A protein surface rich in aromatic rings, methionines and prolines offers a binder plenty of nonpolar area to bury, but few polar groups to fix its orientation. The chemical problem is to match the shape of that oily surface while finding partners for the polar atoms that lose contact with water. Here the surface belongs to a tyrosine specific protein phosphatases domain-containing protein from Chloroflexota, and the binder is a nanobody of 119 residues. All structures and binding effects are computational predictions, with no experimental measurements behind them.

Target sequence: MEHVYWVWNDLLAGRSGPTRAPWNAQTLYAGGIRAVVSLAQEVNVEDLTAYGILHYRGEFPPLSLFSEGMRKAFIYMALPVWRFIDTQVTAGKPTLVHCFAGQDRTGVILSGYLVTYQGLDPEKAIAQVRAVNPLVMREEGYEATVHLLSPNKLPDPRTLL

Starting nanobody: QVQLQESGGGLVQAGGSLRLSCAASGSGITLLNAGWYRQAPGKLRELVAAIDSKGLTDYADSVKGRFTISRDNAKNTVYLQMNSLKAEDTAVYYCNAWIVRNGLASYYWGQGTQVTVSS

Backbone model:
């Protein structure tokens, strides 16, 4: 499976979106992928459910996260995405997360899942994702967003608005 | 149904000014964060300016000092004041916004408004 980087066991991976680097859904399924999380509105070229792959659309704007208000709003929108990922991972279903480039939005979602549901501190979660893709979260505010999270704890949504 | 509608685009001479508006419609909505993007023919859509819920702003380097993003929360409206316009500012301008309705946040794009700067 080209462009796929695994961040946690054989259960959680990231990738660039199919517009930037086309994928083959049959190859994804044969490679073990059972769920796909799309973080970008600008891509969707095929029906993954026809191949037995569950498809979740948790789409995010490609914005600079220049302020704490921007980063908290990102986390607010990420809460249901992390719950979906954990549901699949807990059921032993390998899950692929992507945006357009598979770097910033994808990097925060992958790292944030490792913090909130797998108990890593933010620095270790970021390092684990960067060990397999060193380009993640280079844009302003994305890494800082992960540092707002606490191990094994989802933030109270009321504190994020 | 929540919608974003841009207005205020048009044809303007270089050195001139325009004010774009982006109005969010829908009952029971709260506008969180918003931004303006632009797309010229043959180019990728790029961020121009962003504003968070507390009014903090950020700008692309190419527009700093010339463009100002602002908001009127009572009207659920975001503005882009564009001064000292240049030919390279010619593009379709899109707004986006993160909007909470009934405790759920969603992200919306407007349909776009054309800005054309003639020399």
């Amino acid at each position: 499976m080209e462009h796929v980087y695994w961040v946690w066991n054989d259960l959680l991976a990231g990738r660039s979106g199919p517009t930037r680097a086309p994928w083959n859904a049959q190859t994804l399924y044969a490679g073990g992928i059972r769920a796909v999380v799309s973080l970008a509105q600008e891509v969707n070229v095929e029906d993954l459910t026809a191949y037995g792959i569950l498809h979740y659309r948790g789409e995010f704007p490609p914005l600079s996260l220049f302020s704490e208000g921007m980063r908290k709003a990102f986390i607010y929108m990420a809460l249901p995405v992390w719950r979906f990922i954990d549901t699949q991972v807990t059921a032993g279903k390998p899950t692929l997360v992507h945006c357009f480039a598979g770097q910033d939005r994808t990097g925060v979602i992958l790292s944030g899942y490792l913090v909130t549901y797998q108990g890593l501190d933010p620095e270790k979660a970021i390092a684990q994702v960067r060990a397999v893709n060193p380009l993640v979260m280079r844009e302003e505010g994305y890494e800082a967003t992960v540092h707002l999270l606490s191990p094994n704890k989802l933030p109270d949504p009321r504190t994020l608005l | 149904q929540v919608q974003l509608q841009e207005s205020g685009g048009g044809l303007v001479q270089a050195g001139g000014s325009l004010r774009l508006s982006c109005a969010a419609s829908g009952s029971g909505i709260t506008l969180l964060n918003a931004g303006w993007y632009r797309q010229a023919p043959g180019k990728l859509r790029e961020l121009v300016a962003a504003i968070d819920s507390k009014g903090l702003t950020d700008y692309a380097d190419s527009v700093k000092g010339r463009f100002t993003i602002s908001r009127d929360n009572a009207k659920n409206t975001v503005y882009l004041q564009m001064n000292s316009l240049k030919a390279e500012d010619t593009a379709v301008y899109y707004c986006n916004a993160w909007i909470v309705r009934n405790g759920l946040a969603s992200y919306y794009w407007g349909q776009g408004t054309q800005v054309t700067v003639s020399s």

Residues are numbered sequentially along each chain, not by an antibody scheme. The target site combines a loop, including Phe60, Pro61, Leu63, Phe66 and Ser67, with a helical stretch bearing Gly69, Met70, Ala73, Tyr76 and Met77. All three of the nanobody's binding loops (CDR1, CDR2 and CDR3) reach it, as does some of the framework. Each candidate makes one change to the running best, which is initially the starting design.

The first candidate carries Tyr107Lys in CDR3, and predicted affinity falls sharply. The tyrosine rests against the target's Phe60 and Pro61, whereas with lysine the nanobody cannot be placed reliably. A flexible, charged chain is probably a poor substitute for a flat ring beside these nonpolar residues. Tyr107 stays.

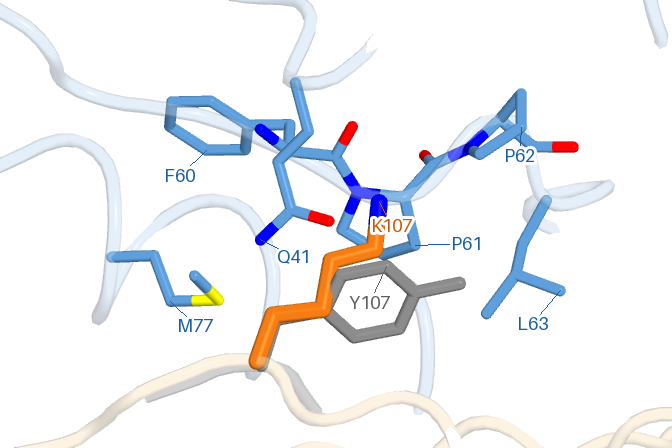
Tyr107Lys is laid onto the earlier design's pose near target Phe60 and Pro61, with the old side chain gray, the new one orange and target residues blue. The close-ups each come from a single predicted structure, whose polar contacts are dashed; the text counts only contacts that most of the models share.

Thr57Ile, in CDR2, scores below the running best. The change trades a hydroxyl for more hydrocarbon, but both side chains only graze the target's Phe66. The contacts do not explain the loss, and threonine is kept.

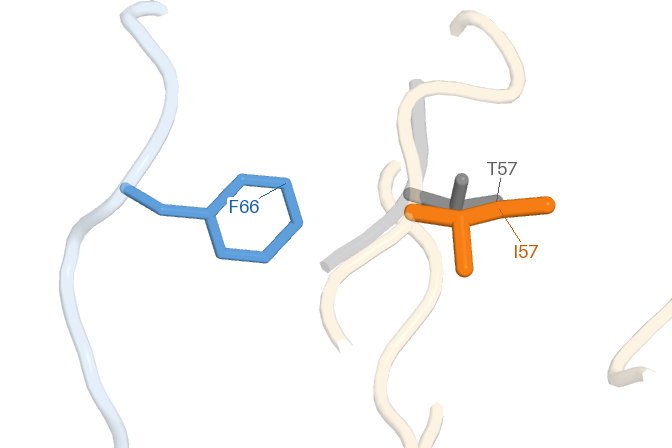
Thr57Ile is shown beside target Phe66.

With Trp98Tyr in CDR3, the modelled interface deteriorates. Tryptophan spans the target's loop and helix, touching Pro61, Leu63, Ala73, Phe74 and Met77. Tyrosine no longer reaches Leu63 or Phe74. Reduced coverage is a plausible cause, as is bringing a hydroxyl into nonpolar surroundings. The change is dropped.

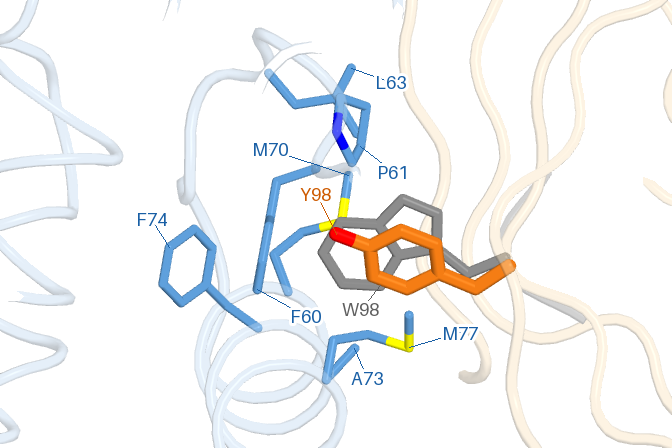
Trp98Tyr appears among target Pro61, Leu63, Ala73, Phe74 and Met77.

In CDR1, Asn33His lowers predicted affinity. Asparagine lies against the target's Met70 and forms a hydrogen bond to the backbone of Gly69. Histidine keeps the Met70 contact but loses the bond, perhaps because its ring cannot put a polar atom where the amide does. A new contact between the binder's Trp98 and target Met70 does not compensate, so Asn33 remains.

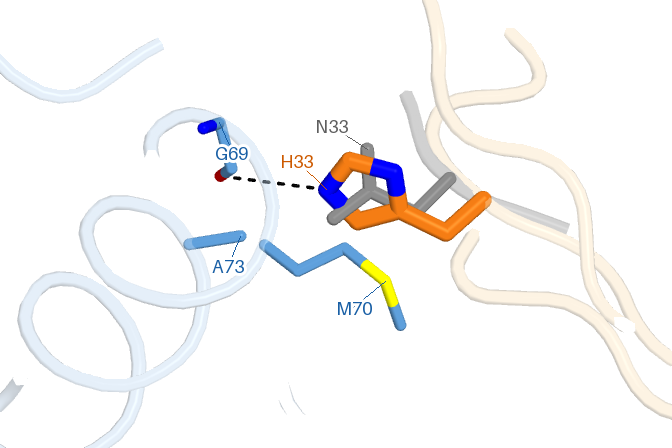
Asn33His is drawn with target Gly69, Met70 and Ala73.

The next candidate, Tyr107Arg, scores far below the running best. In place of the tyrosine's contacts with target Phe60 and Pro61, there is no trustworthy bound arrangement to inspect. Arginine has a flat end group that can stack on rings, yet it fares like lysine, which suggests that positive charge is unwelcome at this CDR3 position. It is discarded.

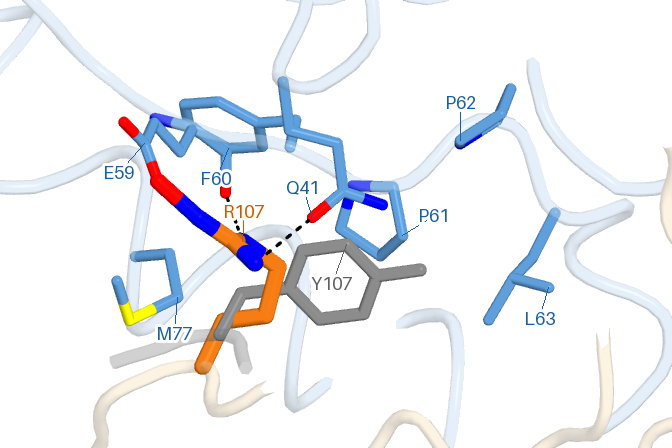
Tyr107Arg is seen near target Phe60, Pro61, Leu63 and Met77.

At the same position, Tyr107Trp raises predicted affinity greatly. Tyrosine touches the target's Phe60 and Pro61; tryptophan gives up Phe60, keeps Pro61 and adds Leu63, Met70 and Met77. Its larger, uncharged ring system thus bridges loop and helix, a likely source of the gain.

The surroundings adjust too. The binder's Trp98 leaves target Leu63 and Phe74 and picks up Tyr76, while the binder's Asp58 no longer sits near the like charge of target Glu140. These shifts may also contribute. This candidate becomes the running best, and Trp107 is carried forward.

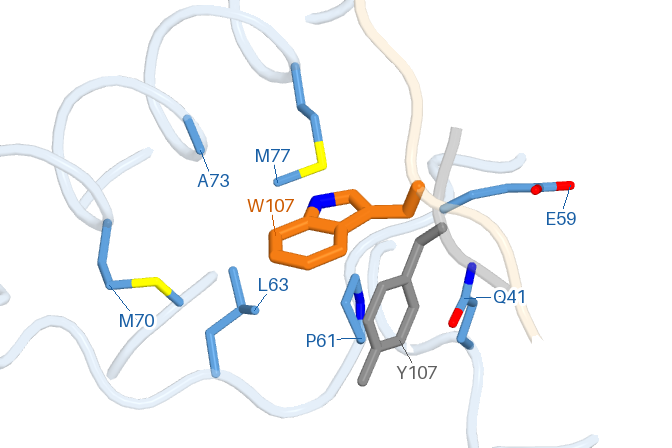
Tyr107Trp is shown with target Pro61, Leu63, Met70 and Met77.

Asp58Ala, in CDR2, leaves predicted affinity about where it is. In the running best, the aspartate forms a hydrogen bond with the target's Ser64 and leans on Phe66. Alanine retains only the Phe66 contact. The bond seems to add little, as can happen when water would satisfy both partners nearly as well. With no gain, Asp58 stays.

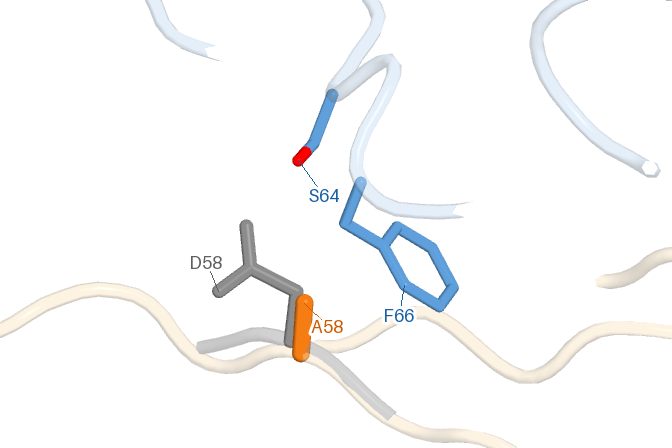
Asp58Ala appears beside target Ser64 and Phe66.

Another CDR2 candidate, Leu56Ile, scores about level with the running best. Leucine only brushes the target's Phe66 and Ser67, while isoleucine, which branches closer to the backbone, settles against both. Closer contact brings no evident benefit here, and leucine is retained.

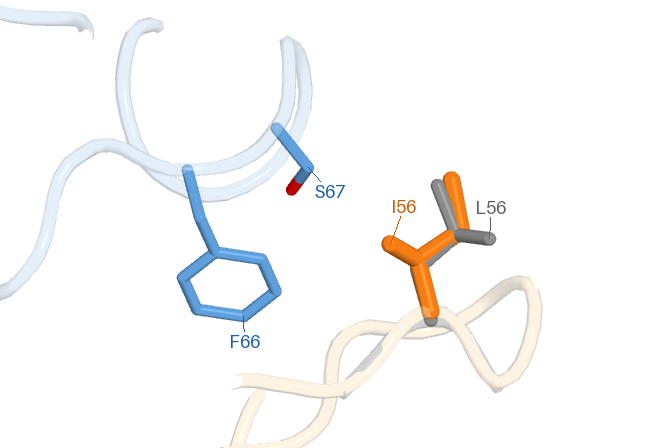
Leu56Ile is drawn next to target Phe66 and Ser67.

When CDR2 takes Asp52Ser, the modelled interface deteriorates severely. Aspartate makes a hydrogen bond to the target's Ser67, and the serine variant yields no dependable complex. Serine can form hydrogen bonds too, but it is shorter and neutral, so the reach or charge of the carboxylate may be what matters. The change is rejected.

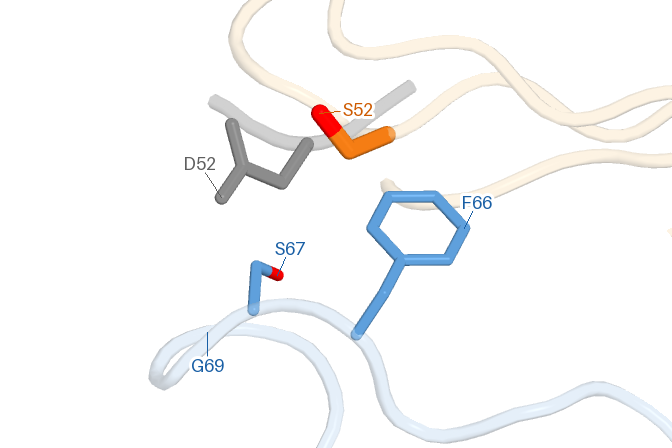
Asp52Ser is shown near target Phe66, Ser67 and Gly69.

Gly103Arg, in CDR3, makes no appreciable difference to predicted affinity. Glycine and arginine alike only skim the target's Tyr76 and Leu161. The position probably lies at the rim, where a long, charged side chain can stay in water. The running best keeps its glycine.

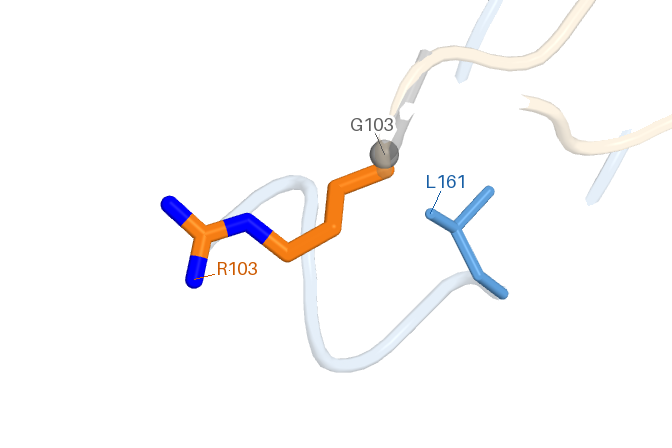
Gly103Arg appears with target Leu161.

Ile51Phe, in CDR2, causes predicted affinity to fall. Isoleucine has marginal contact with the target's Phe66, and phenylalanine adds only an equally faint touch on Met70. Meanwhile, the binder's Leu32 loses target Leu161, and its Asn33 loses the hydrogen bond to target Gly69. The bulkier ring may disturb how CDR1 sits, which illustrates why contacts away from a change are worth checking. Ile51 is kept.

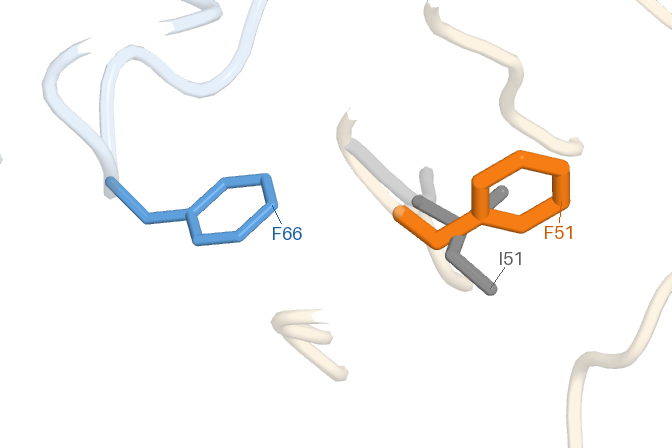
Ile51Phe is seen alongside target Phe66.

With Asn96Ile in CDR3, the modelled interface holds roughly steady. Isoleucine presses on the target's Pro61, which asparagine hardly reaches, but the binder's Trp109 loses its own contact with that proline. One nonpolar contact appears simply to replace another, and the change is not adopted.

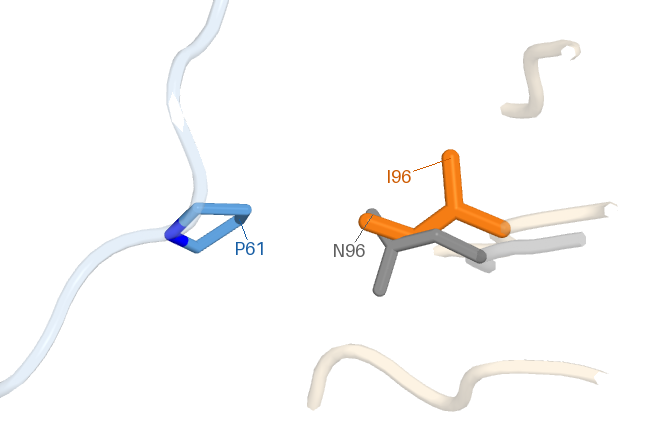
Asn96Ile is drawn beside target Pro61.

Asp52Gly scores far below the running best. Glycine removes the CDR2 side chain that bonds to the target's Ser67, and no reliable placement of the nanobody emerges. Extra backbone flexibility could play a part, but the similar result with serine points to the missing carboxylate. Aspartate stays.

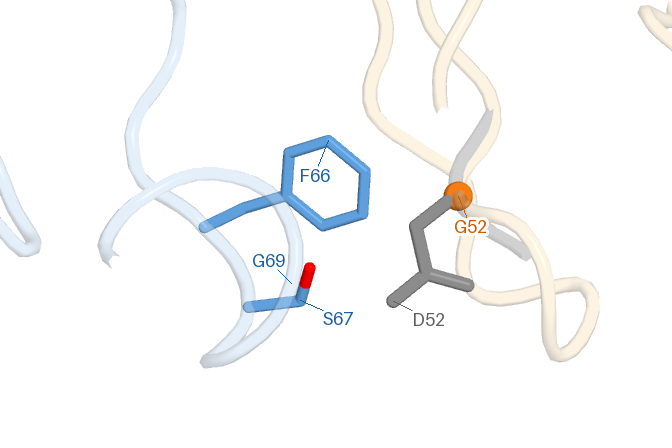
Asp52Gly is laid onto the earlier design's pose, with target Phe66, Ser67 and Gly69.

Ala105Asn, in CDR3, brings a steep fall in predicted affinity. Alanine sits against the target's Tyr76 and also forms a hydrogen bond to it through its own backbone. Asparagine keeps the contact but not the bond. The larger, polar side chain may push the backbone out of position, so even a backbone interaction can depend on the choice of residue. Alanine is retained.

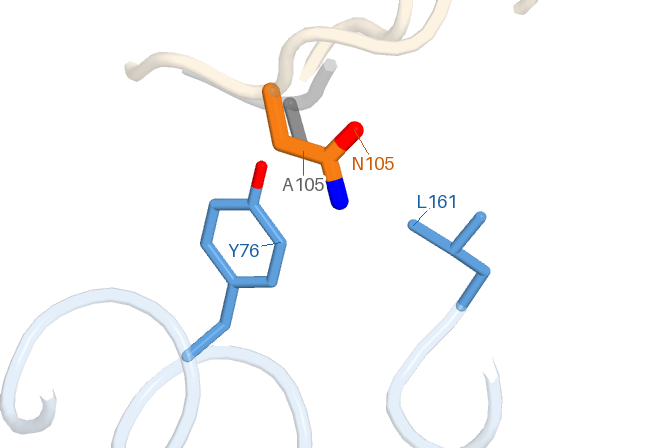
Ala105Asn is shown with target Tyr76 and Leu161.

Back in CDR2, Asp52His makes the modelled interface deteriorate drastically. Where aspartate bonds to the target's Ser67, histidine gives no credible bound structure. Serine, glycine and histidine differ widely in size and polarity, yet all fare poorly, strengthening the inference that this position depends on aspartate's charge and geometry. The running best is unchanged.

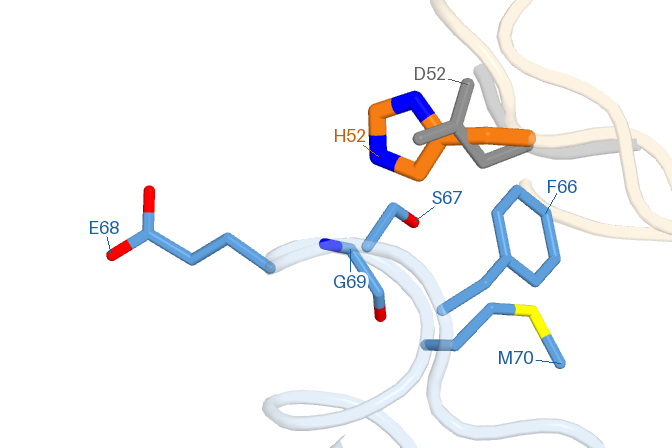
Asp52His is laid onto the earlier design's pose near target Phe66, Ser67, Glu68 and Gly69.

Trp98Phe, in CDR3, scores above the running best. Phenylalanine preserves the tryptophan's contacts with the target's Ala73, Tyr76 and Met77, and adds Leu161. Elsewhere, binder Leu44 meets target Glu42, binder Ala105 reaches target Leu161, and binder Trp107 exchanges target Met70 for Phe60. The gain comes despite the loss of framework hydrogen bonds from binder Tyr37 to the backbone of target Pro62 and from binder Trp109 to target Gln41.

A smaller, wholly nonpolar ring may let the surfaces settle together beside the bulky Trp107. Tyrosine is also smaller, but it carries a hydroxyl and its candidate still has Tyr107, so either difference could account for the opposite outcomes. Phe98 joins Trp107 in the new running best.

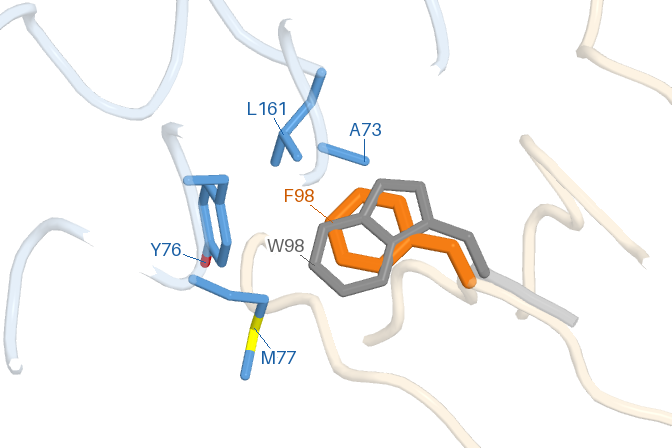
Trp98Phe appears among target Ala73, Tyr76, Met77 and Leu161.

With Ser106Pro in CDR3, predicted affinity falls. Serine scarcely meets the target's Met77, and proline makes no consistent contact at all. The cost seems to arise next door, where the binder's Trp107 loses target Phe60 and Pro61. Proline restricts the backbone and may thereby misdirect the neighbouring ring. Ser106 remains.

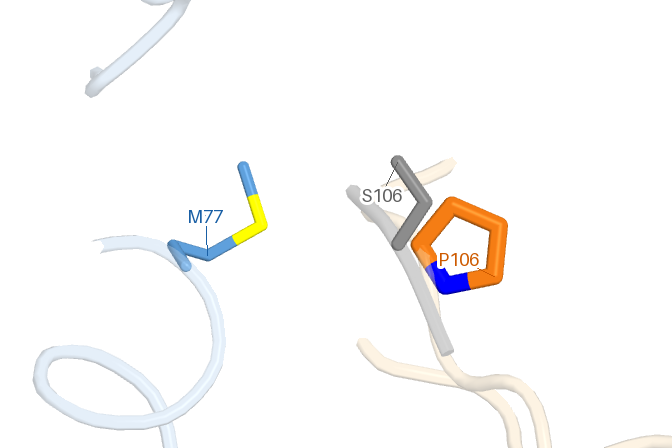
Ser106Pro is drawn near target Met77.

Ile51Val, in CDR2, scores about the same as the running best. Both residues make only glancing contact with the target's Phe66, and a new contact between binder Trp107 and target Ala73 brings no clear advantage. The position seems to accept a slightly smaller branched side chain more readily than an aromatic ring. Isoleucine stays.

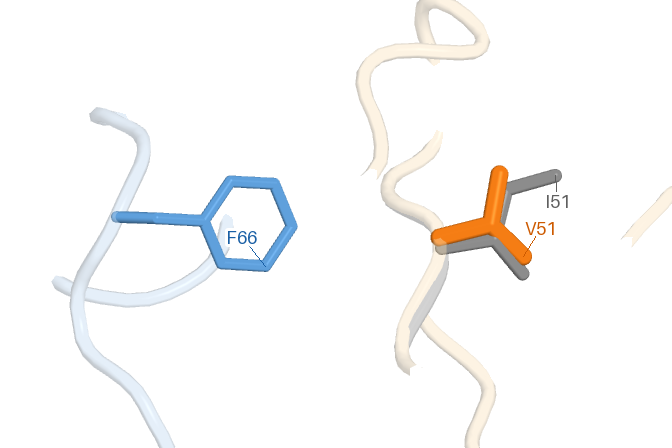
Ile51Val is shown beside target Phe66.

The best design overall carries Tyr107Trp and Trp98Phe. It scores far above the starting nanobody, and its interface is predicted with confidence.

Final nanobody: QVQLQESGGGLVQAGGSLRLSCAASGSGITLLNAGWYRQAPGKLRELVAAIDSKGLTDYADSVKGRFTISRDNAKNTVYLQMNSLKAEDTAVYYCNAFIVRNGLASWYWGQGTQVTVSS

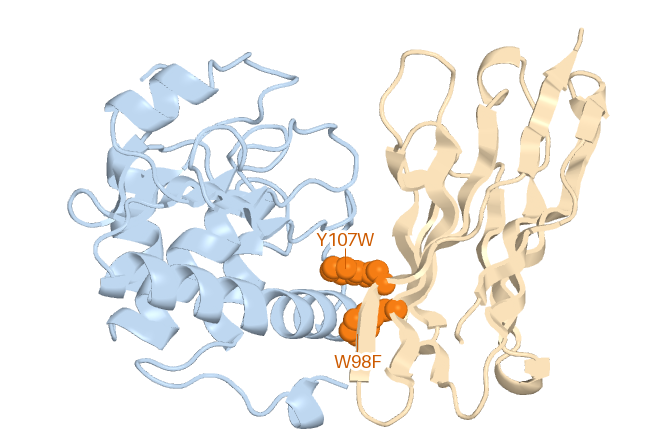
The whole final complex shows the target in pale blue and the binder in pale orange, with the side chains from Trp98Phe and Tyr107Trp as orange spheres.

Against this target, the predictions favor a pair of well-fitted aromatic residues in CDR3. Tryptophan at binder position 107 covers the target's Phe60, Pro61, Leu63 and Met77, and alongside it phenylalanine at 98 covers Ala73, Tyr76, Met77 and Leu161. Around this nonpolar core they favor specific hydrogen bonds: binder Asp52 to target Ser67, binder Asn33 to the backbone of target Gly69, and the backbone of the binder's small Ala105 to target Tyr76. Binder positions 56, 58, 96 and 103 tolerate the changes tried, as does 51 with valine, without a predicted gain.

In the binder, the predictions weigh most heavily against positive charge at 107, replacement of Asp52 and asparagine at 105. They also disfavor histidine at 33, isoleucine at 57 and, at least beside Tyr107, tyrosine at 98. Even positions that hardly meet the target call for care, since a bulky ring at 51 or a proline at 106 costs modelled contacts made by other residues.